Designing a nanobody against a YubB ferredoxin-like domain

The surface this nanobody covers is made of helical segments and loops, with many acidic side chains and a few hydrophobic ones. It belongs to a bacterial YubB ferredoxin-like domain-containing protein. All structures and binding outcomes here come from computation, and none has been measured.

Target sequence: MGYRSEVGFACDPIVKEIIKTVSEWNKDLRQLINDGDDLTHDKEQGRWRWDWVKWYEGYPEIDTMERIMQFVENAEMQGLSYDSFGFIRIGEDYGDIEQKGAPFEFDLYVNRSVEI

Starting nanobody: QVQLQESGGGLVQAGGSLRLSCAASERTLSIKTLGWFRQGPGKEREFAAAINTASRRTYYADSVKGRFTISRDNDKNTVYLQMNSLKPDDTAVYYCAASNTYSEALRRLPSGYVYWGQGTQVTVSS

Predicted structure:
């Protein structure tokens, strides 16, 4: 069956343009983006959610997305830095939460509650 | 190079309202925070309001909270400051500003902003 995650990603317009450009030439990334729920509320910004995804190192579409995030975090050039995007992954195991960039700046957060 | 231009300033009686506009000369992909600052006679430039362009969260100086509202129109590349219940102490030159950071520490500081408008005078009479 495979280990699954819930993933949220949001970004500034410059990062959205990078993703768009890479997707024109990389069908694996294009498929990942197309499979996501597009939750964009600002036309120029990107905002996607994947509710049940194998976010695995070694998968071409995942590796490509991870490399884009790494590039943006390390660029330190006009408008590209760690706060140009937000990323959260929540795995099936309790406490398996991964965050990159600046999710809070994009209203991206973990929402958990106690059900009684 | 981003050019910011304020408009909407003028003379108004205390208790009145004004709406300031700030138009950007071109679209920029790197702007993260938009803000309004003001400088009263003999005073330093001080923070009035800001908006986070990603979350659209708004922030206000205590002196204007509840009376001023910052908003943005992405389609027009314009940010607004609606000023209600104006007081003589609100008399100042109002500056529009833009920054490349979402930093909370820099949001209220003029040094955190990269682009500035020329300012528009607001005068509130008794």
């Amino acid at each position: 069956m495979g280990y699954r995650s819930e993933v949220g990603f949001a970004c500034d317009p410059i990062v959205k343009e990078i993703i768009k450009t890479v997707s024109e030439w990389n069908k694996d990334l294009r498929q990942l983006i197309n499979d996501g729920d597009d939750l964009t509320h600002d036309k120029e910004q990107g905002r996607w959610r994947w509710d049940w995804v194998k976010w695995y190192e070694g998968y071409p579409e995942i590796d490509t997305m991870e490399r884009i995030m790494q590039f943006v975090e390390n660029a330190e050039m006009q408008g590209l830095s760690y706060d140009s995007f937000g990323f959260i992954r929540i795995g099936e195991d309790y406490g398996d939460i991964e965050q990159k960039g600046a999710p809070f700046e994009f209203d991206l957060y973990v929402n958990r509650s106690v059900e009684i | 190079q981003v050019q910011l231009q304020e408009s909407g300033g003028g003379l108004v009686q205390a208790g009145g309202s004004l709406r300031l506009s700030c138009a950007a000369s071109e679209r920029t992909l790197s702007i993260k925070t938009l803000g309004w600052f003001r400088q009263g006679p003999g005073k330093e430039r001080e923070f009035a309001a800001a908006i986070n362009t990603a979350s659209r969260r708004t922030y206000y100086a205590d002196s204007v909270k509840g009376r001023f509202t910052i908003s943005r129109d992405n389609d027009k590349n314009t940010v607004y400051l609606q000023m209600n219940s104006l007081k003589p102490d609100d008399t100042a030159v109002y500056y529009c500003a833009a920054s490349n950071t979402y930093s909370e520490a820099l949001r209220r500081l003029p040094s955190g902003y990269v682009y500035w408008g020329q300012g528009t005078q607001v005068t509130v009479s008794s």

Numbering runs sequentially along each chain, without an antibody scheme. Replacements are always in the binder, whose binding loops are CDR1, CDR2 and CDR3. Each mutant is made from and compared with the reference, the best design so far.

1. The replacement S30F changes a CDR1 serine that only grazes target G79. Predicted binding is improved, and this mutant becomes the reference. F30 rests against target I14, G79 and L80, probably covering hydrophobic surface that serine is too small to reach. Among other shifts, binder L29 gains a backbone hydrogen bond with target I14, while binder R56 loses its salt bridge to target D42.

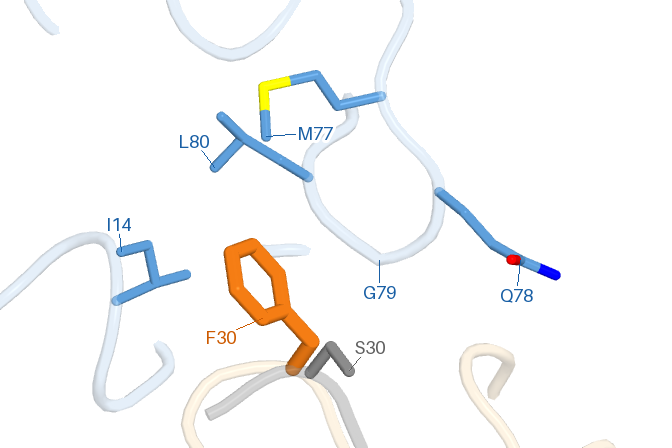
S30F is shown with the old side chain in gray, the new one in orange, and target I14, M77, Q78, G79 and L80 in blue. Only one of the repeated predictions is pictured each time, with dashes for its possible hydrogen bonds; only those that persist from model to model count as bonds in the text.

2. T53I and R56M alter CDR2, where T53 hydrogen-bonds through its backbone to target Q45 and R56 brushes target H41. Predicted binding is essentially unchanged, so the reference stays. I53 keeps the backbone bond, and M56 has no lasting contact. Neither original side chain appears to contribute much.

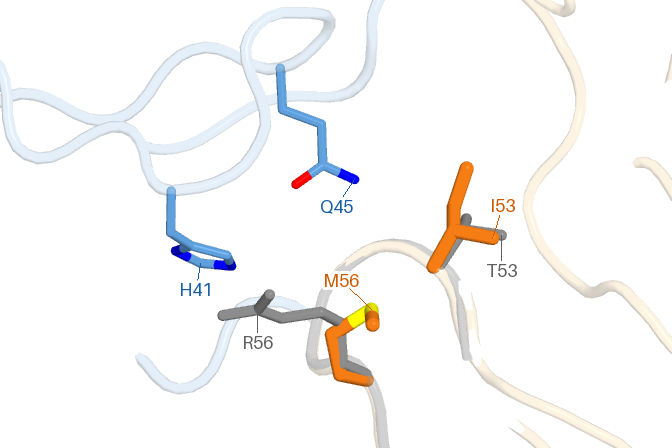
T53I and R56M are shown with target H41 and Q45.

3. This mutant combines K32I, A54G, Y102D and V114I. In CDR1, K32 forms salt bridges with target D12 and D83. A54 in CDR2 touches target F106. In CDR3, Y102 hydrogen-bonds to target D12 and lies against D83, E105 and F106, while V114 grazes target Q78. Predicted binding is greatly reduced, and no reliable bound arrangement emerges. Removing a positive charge and adding a negative one beside acidic residues is a plausible cause, though no replacement is tested alone.

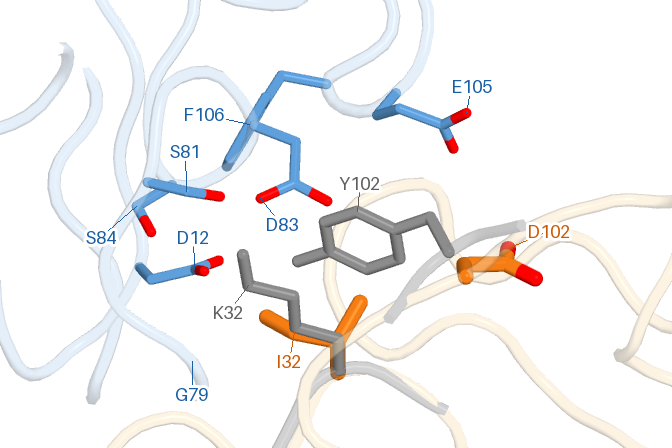
K32I and Y102D are laid onto the reference's pose near target D12, D83, E105 and F106.

4. F30I, R57I, N100S and T101V span all three loops. F30 contacts target I14, G79 and L80, and R57 lies against target F104 and pairs with D107. N100 meets target Q78 and G79, while T101 hardly reaches target D83. The mutant has sharply reduced predicted binding and cannot be placed with confidence. Losing the aromatic ring, the salt bridge or both could be responsible.

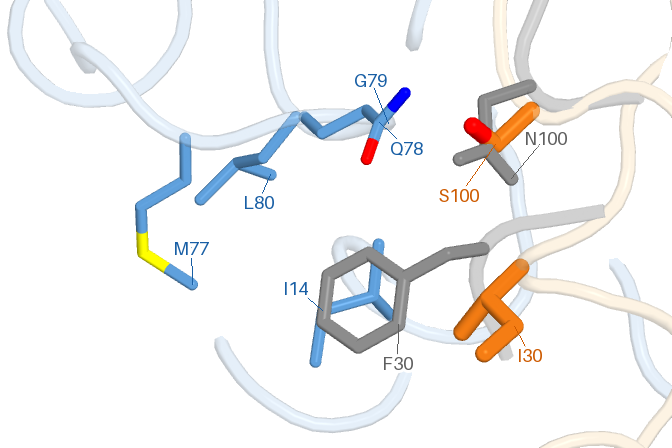
F30I and N100S are laid onto the reference's pose beside target I14, Q78, G79 and L80.

5. F30V and T53D replace the ring against target I14, G79 and L80 and the threonine whose backbone bonds to target Q45. Predicted binding is greatly reduced, leaving the binder's placement uncertain. Valine may be too short for the hydrophobic patch, and aspartate may be repelled by the acidic surface.

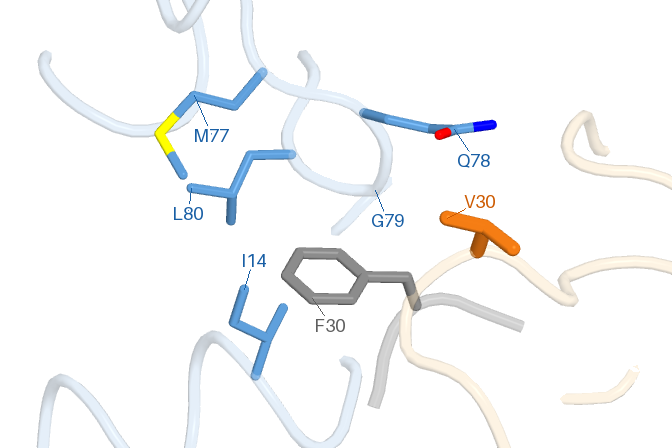
F30V is shown with target I14, G79 and L80.

6. S55N changes a CDR2 serine that skims target E105 and D107, and Y102R changes the tyrosine that bonds to target D12 and touches D83, E105 and F106. With predicted binding improved, both are carried forward. N55 hydrogen-bonds to the backbone and side chain of target E105. R102 bonds to the backbone of target D83 and forms a salt bridge with D12, which binder K32 gives up. A positive charge seems well suited here, but either replacement could supply the gain.

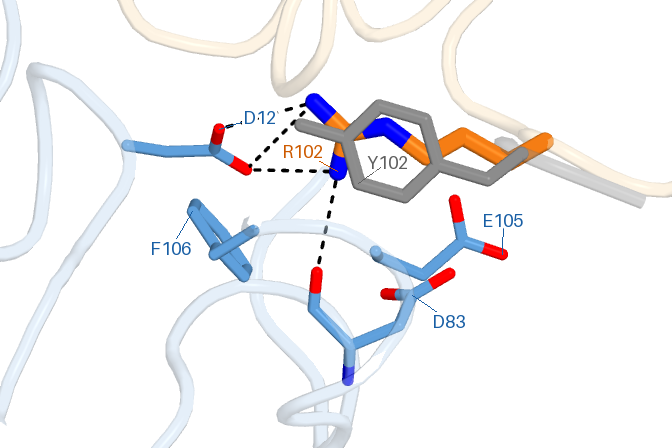
Y102R is shown among target D12, D83, E105 and F106.

7. T28S alters a CDR1 residue with no stable contact, and N100L a CDR3 residue that hydrogen-bonds to target Q78 and touches G79. Predicted binding is improved, giving a new reference. L100 lies against target Q78 without the hydrogen bond, and binder R27 gains packing against target E44. Nonpolar contact may serve better at position 100, although an indirect effect of S28 is possible.

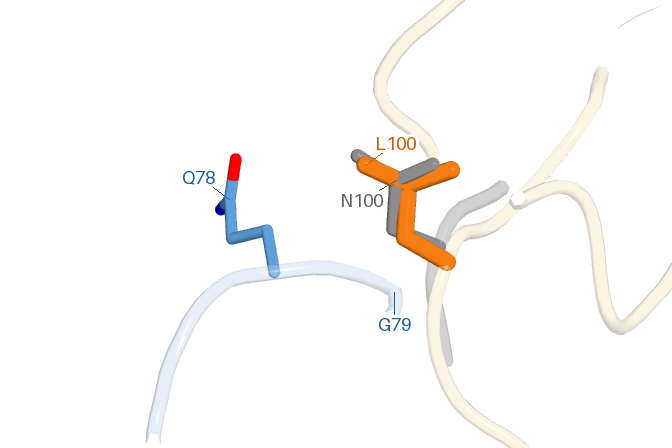
N100L is shown beside target Q78 and G79.

8. F30I is paired with T53H. F30 now touches target I14, M77 and G79, and T53 still bonds to target Q45. The result is strongly reduced predicted binding. I30 contacts target Q78 and G79 but misses I14, while H53 loses the backbone bond and only skims target E44 and Q45. Either loss may matter.

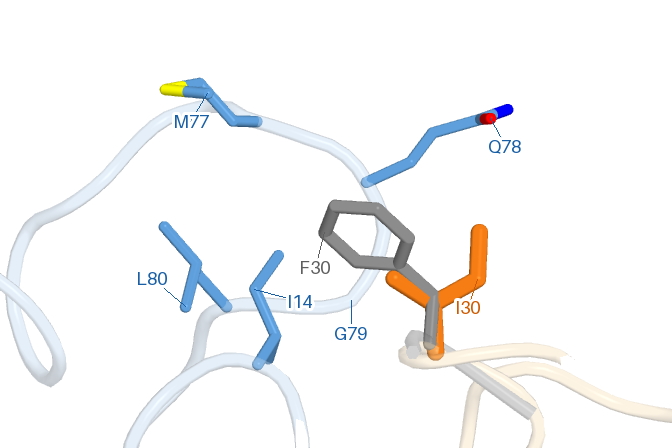
F30I is shown with target I14, M77, Q78 and G79.

9. N52S and R102K are conservative replacements. N52 in CDR2 hydrogen-bonds to target E105, and R102 engages target D12, D83 and E105. Predicted binding is greatly reduced. K102 retains the arginine's main interactions, whereas S52 makes no persistent contact. The lost bond to target E105 is thus the likelier cause, though it is not isolated.

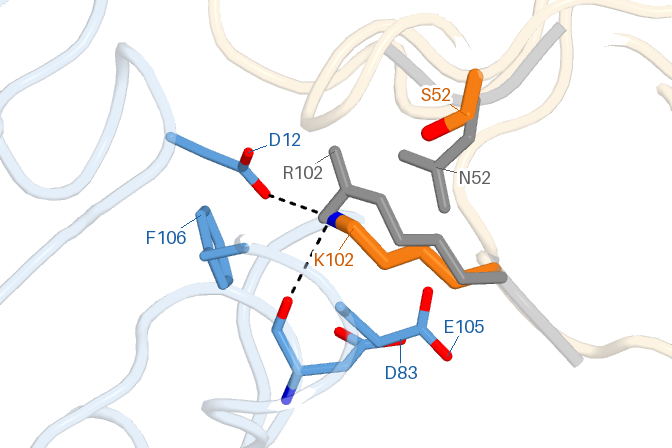
R102K and N52S are shown with target D12, D83, E105 and F106.

10. R27T, N55R, L100Y and R102G come together. R27 and R102 form salt bridges with target E44 and D12 respectively, N55 bonds to the backbone of target E105, and L100 touches target Q78. Predicted binding is severely reduced, and the modelled complex is unreliable. Removing both salt bridges probably hurts, and the bulkier residues at 55 and 100 may fit poorly.

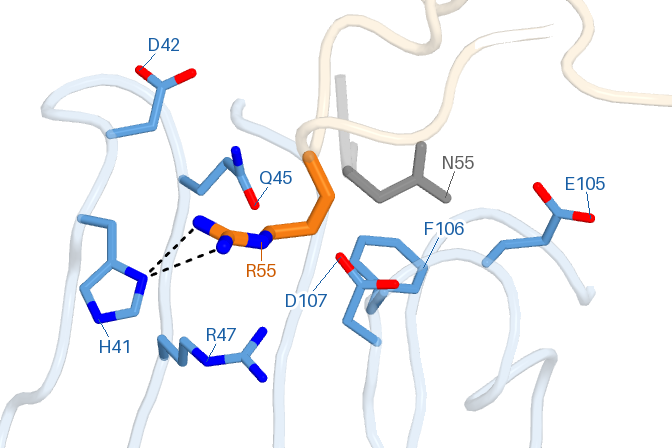
N55R is shown near target D42, Q45, E105, F106 and D107.

11. L29G changes the CDR1 leucine on target P13 and I14. R57P changes the CDR2 arginine that bonds to the backbone of target F104 and pairs with D107. Together they leave predicted binding greatly reduced. G29 keeps its backbone bond to target I14 but loses the packing, and P57 has no stable contact. These losses offer an explanation, and glycine and proline could also disturb loop shape.

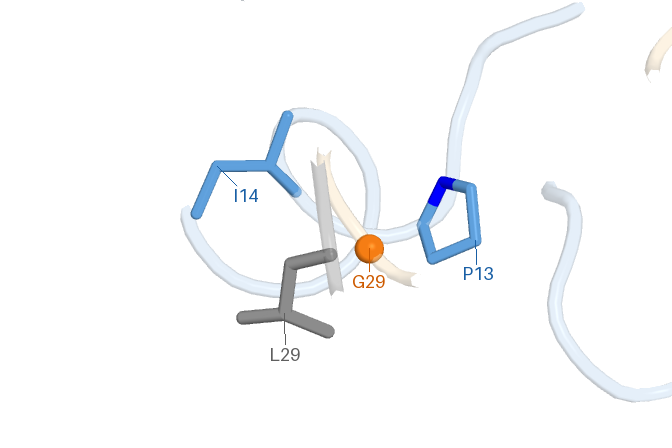
L29G is shown against target P13 and I14.

12. A54T alone enlarges the CDR2 alanine resting on target F106. Predicted binding is reduced. T54 keeps that contact, touches target Q45 and hydrogen-bonds to D12, but binder framework residue R72 loses its salt bridge with target D42. The branched side chain may shift the binder enough to outweigh its local gains.

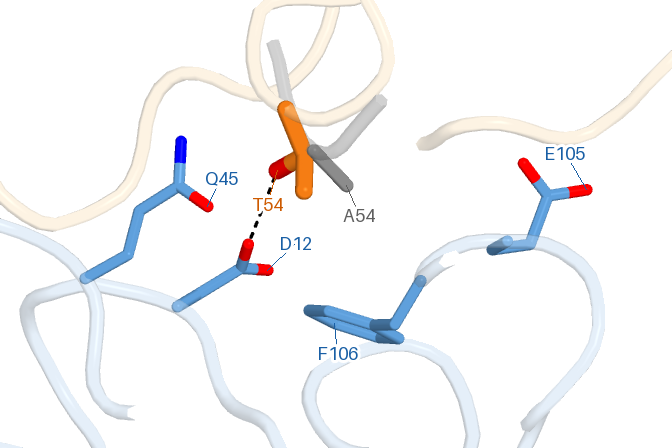
A54T is shown with target D12, Q45, E105 and F106.

13. This mutant carries K32F, T53N, A54Y and L100Q. K32 pairs with target D83 and hydrogen-bonds to S81 and S84, while T53, A54 and L100 meet target Q45, F106 and Q78 respectively. Predicted binding is greatly reduced, with no dependable placement. Phenylalanine cannot reproduce the lysine's polar bonds and tyrosine may crowd position 54, but the effects cannot be separated.

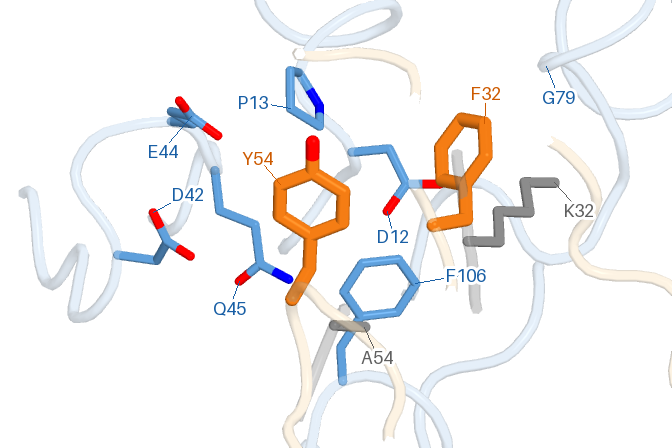
K32F and A54Y are shown near target D12, Q45, G79 and F106.

14. L100I and T101D alter CDR3, where L100 touches target Q78 and T101 has no regular partner. Predicted binding is about unchanged, and the reference is retained. I100 contacts target Q78 and G79, suggesting that another aliphatic residue can serve. D101 makes no lasting contact, which may be why its charge is tolerated.

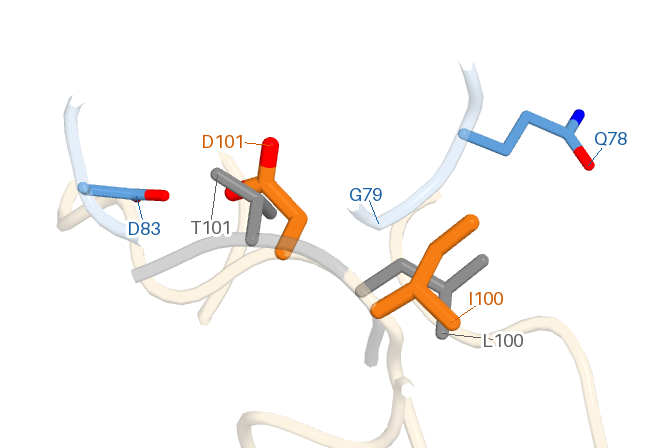
L100I and T101D are shown with target Q78, G79 and D83.

15. L29V and N55S shorten two side chains. L29 covers target P13 and I14 and shares a backbone hydrogen bond with I14, and N55 bonds to the backbone of target E105. Predicted binding is sharply reduced. V29 keeps the packing but loses the backbone bond, and S55 only brushes target E105 and D107. Valine branches close to the main chain and may misalign it, although this pair alone cannot assign the cause.

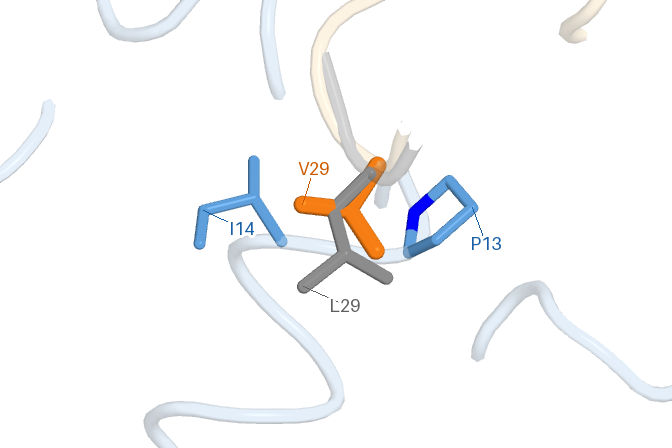
L29V is shown against target P13 and I14.

16. T33V and L34V in CDR1 join N55S in CDR2 and L109S in CDR3. Of the old residues, only N55 has a steady contact, with the backbone of target E105. Predicted binding is improved, and all four enter the reference. S55 rests against target D107, binder N52 gains a bond to the backbone of target E105, and binder R102 adds packing on target D83. The noncontacting replacements may adjust the loops, but the contacts do not establish this. Since N55S is tolerated here, L29V looks the likelier problem in mutant 15.

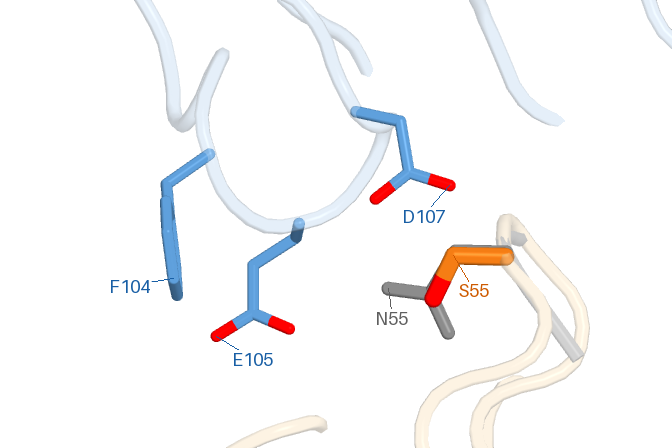
N55S is shown beside target F104, E105 and D107.

17. L29M, N52D, S55M and R102K are combined. L29 contacts target P13, I14 and E17, N52 bonds to target E105, S55 touches target D107, and R102 engages target D12, D83 and E105. This mutant shows greatly reduced predicted binding. M55 reaches target F106 and D107, and K102 keeps the salt bridge, but M29 loses the backbone bond to target I14 and D52 scarcely meets target E105. Repulsion between those two acids and the lost backbone bond are plausible contributors.

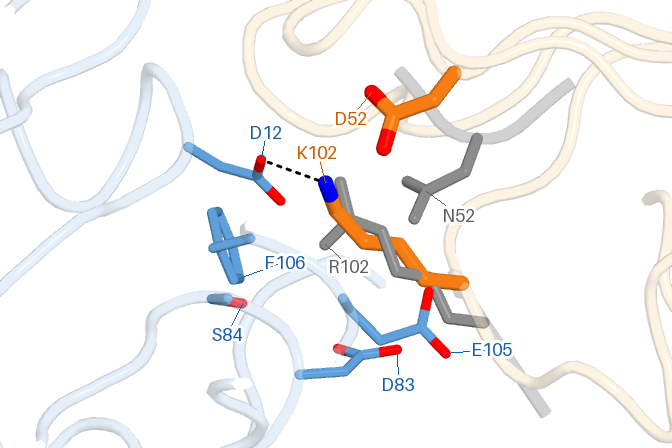
R102K and N52D are shown with target D12, D83, S84, E105 and F106.

18. A54I replaces the alanine on target F106, and L100M the leucine that touches target Q78 and shares a backbone bond with G79. Predicted binding is reduced. M100 preserves those contacts, I54 adds target Q45, and binder R72 moves its salt bridge from target D42 to E44. The resemblance to A54T suggests that bulk at position 54 is the cause.

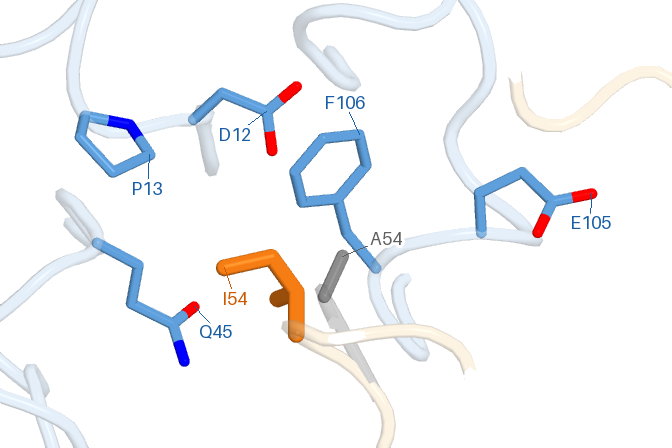
A54I is shown with target D12, P13, Q45, E105 and F106.

The best design overall is mutant 16, whose predicted binding is greatly improved over the start and whose interface is modelled with confidence. It carries T28S, S30F, T33V, L34V, N100L, Y102R and L109S, with position 55 back at serine.

Final nanobody: QVQLQESGGGLVQAGGSLRLSCAASERSLFIKVVGWFRQGPGKEREFAAAINTASRRTYYADSVKGRFTISRDNDKNTVYLQMNSLKPDDTAVYYCAASLTRSEALRRSPSGYVYWGQGTQVTVSS

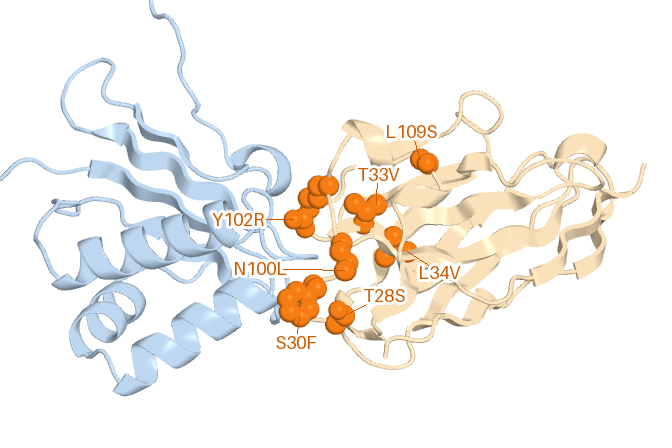
The final complex is shown with the target in pale blue, the binder in pale orange, and side chains that differ from the start as orange spheres.

The predictions favor a binder that meets the target's acids with positive charges: R27 at target E44, K32 at D83, R57 at D107, R72 at D42 and R102 at D12. They also favor hydrophobic cover, with leucine at binder position 29 on the target helix bearing P13 and I14, phenylalanine at 30 spanning target I14 and G79, and leucine or isoleucine at 100 against target Q78. In CDR2 they favor asparagine at 52 to bond with target E105, a small alanine at 54 against target F106, and serine or asparagine at 55.

They disfavor larger residues at binder position 54, smaller aliphatic ones at 30, and changes that remove the salt bridges of K32, R57 or R102, the hydrogen bonds of N52 or the backbone bond of L29. Only S30F and A54T are tested alone, so the other preferences are inferences from combined replacements.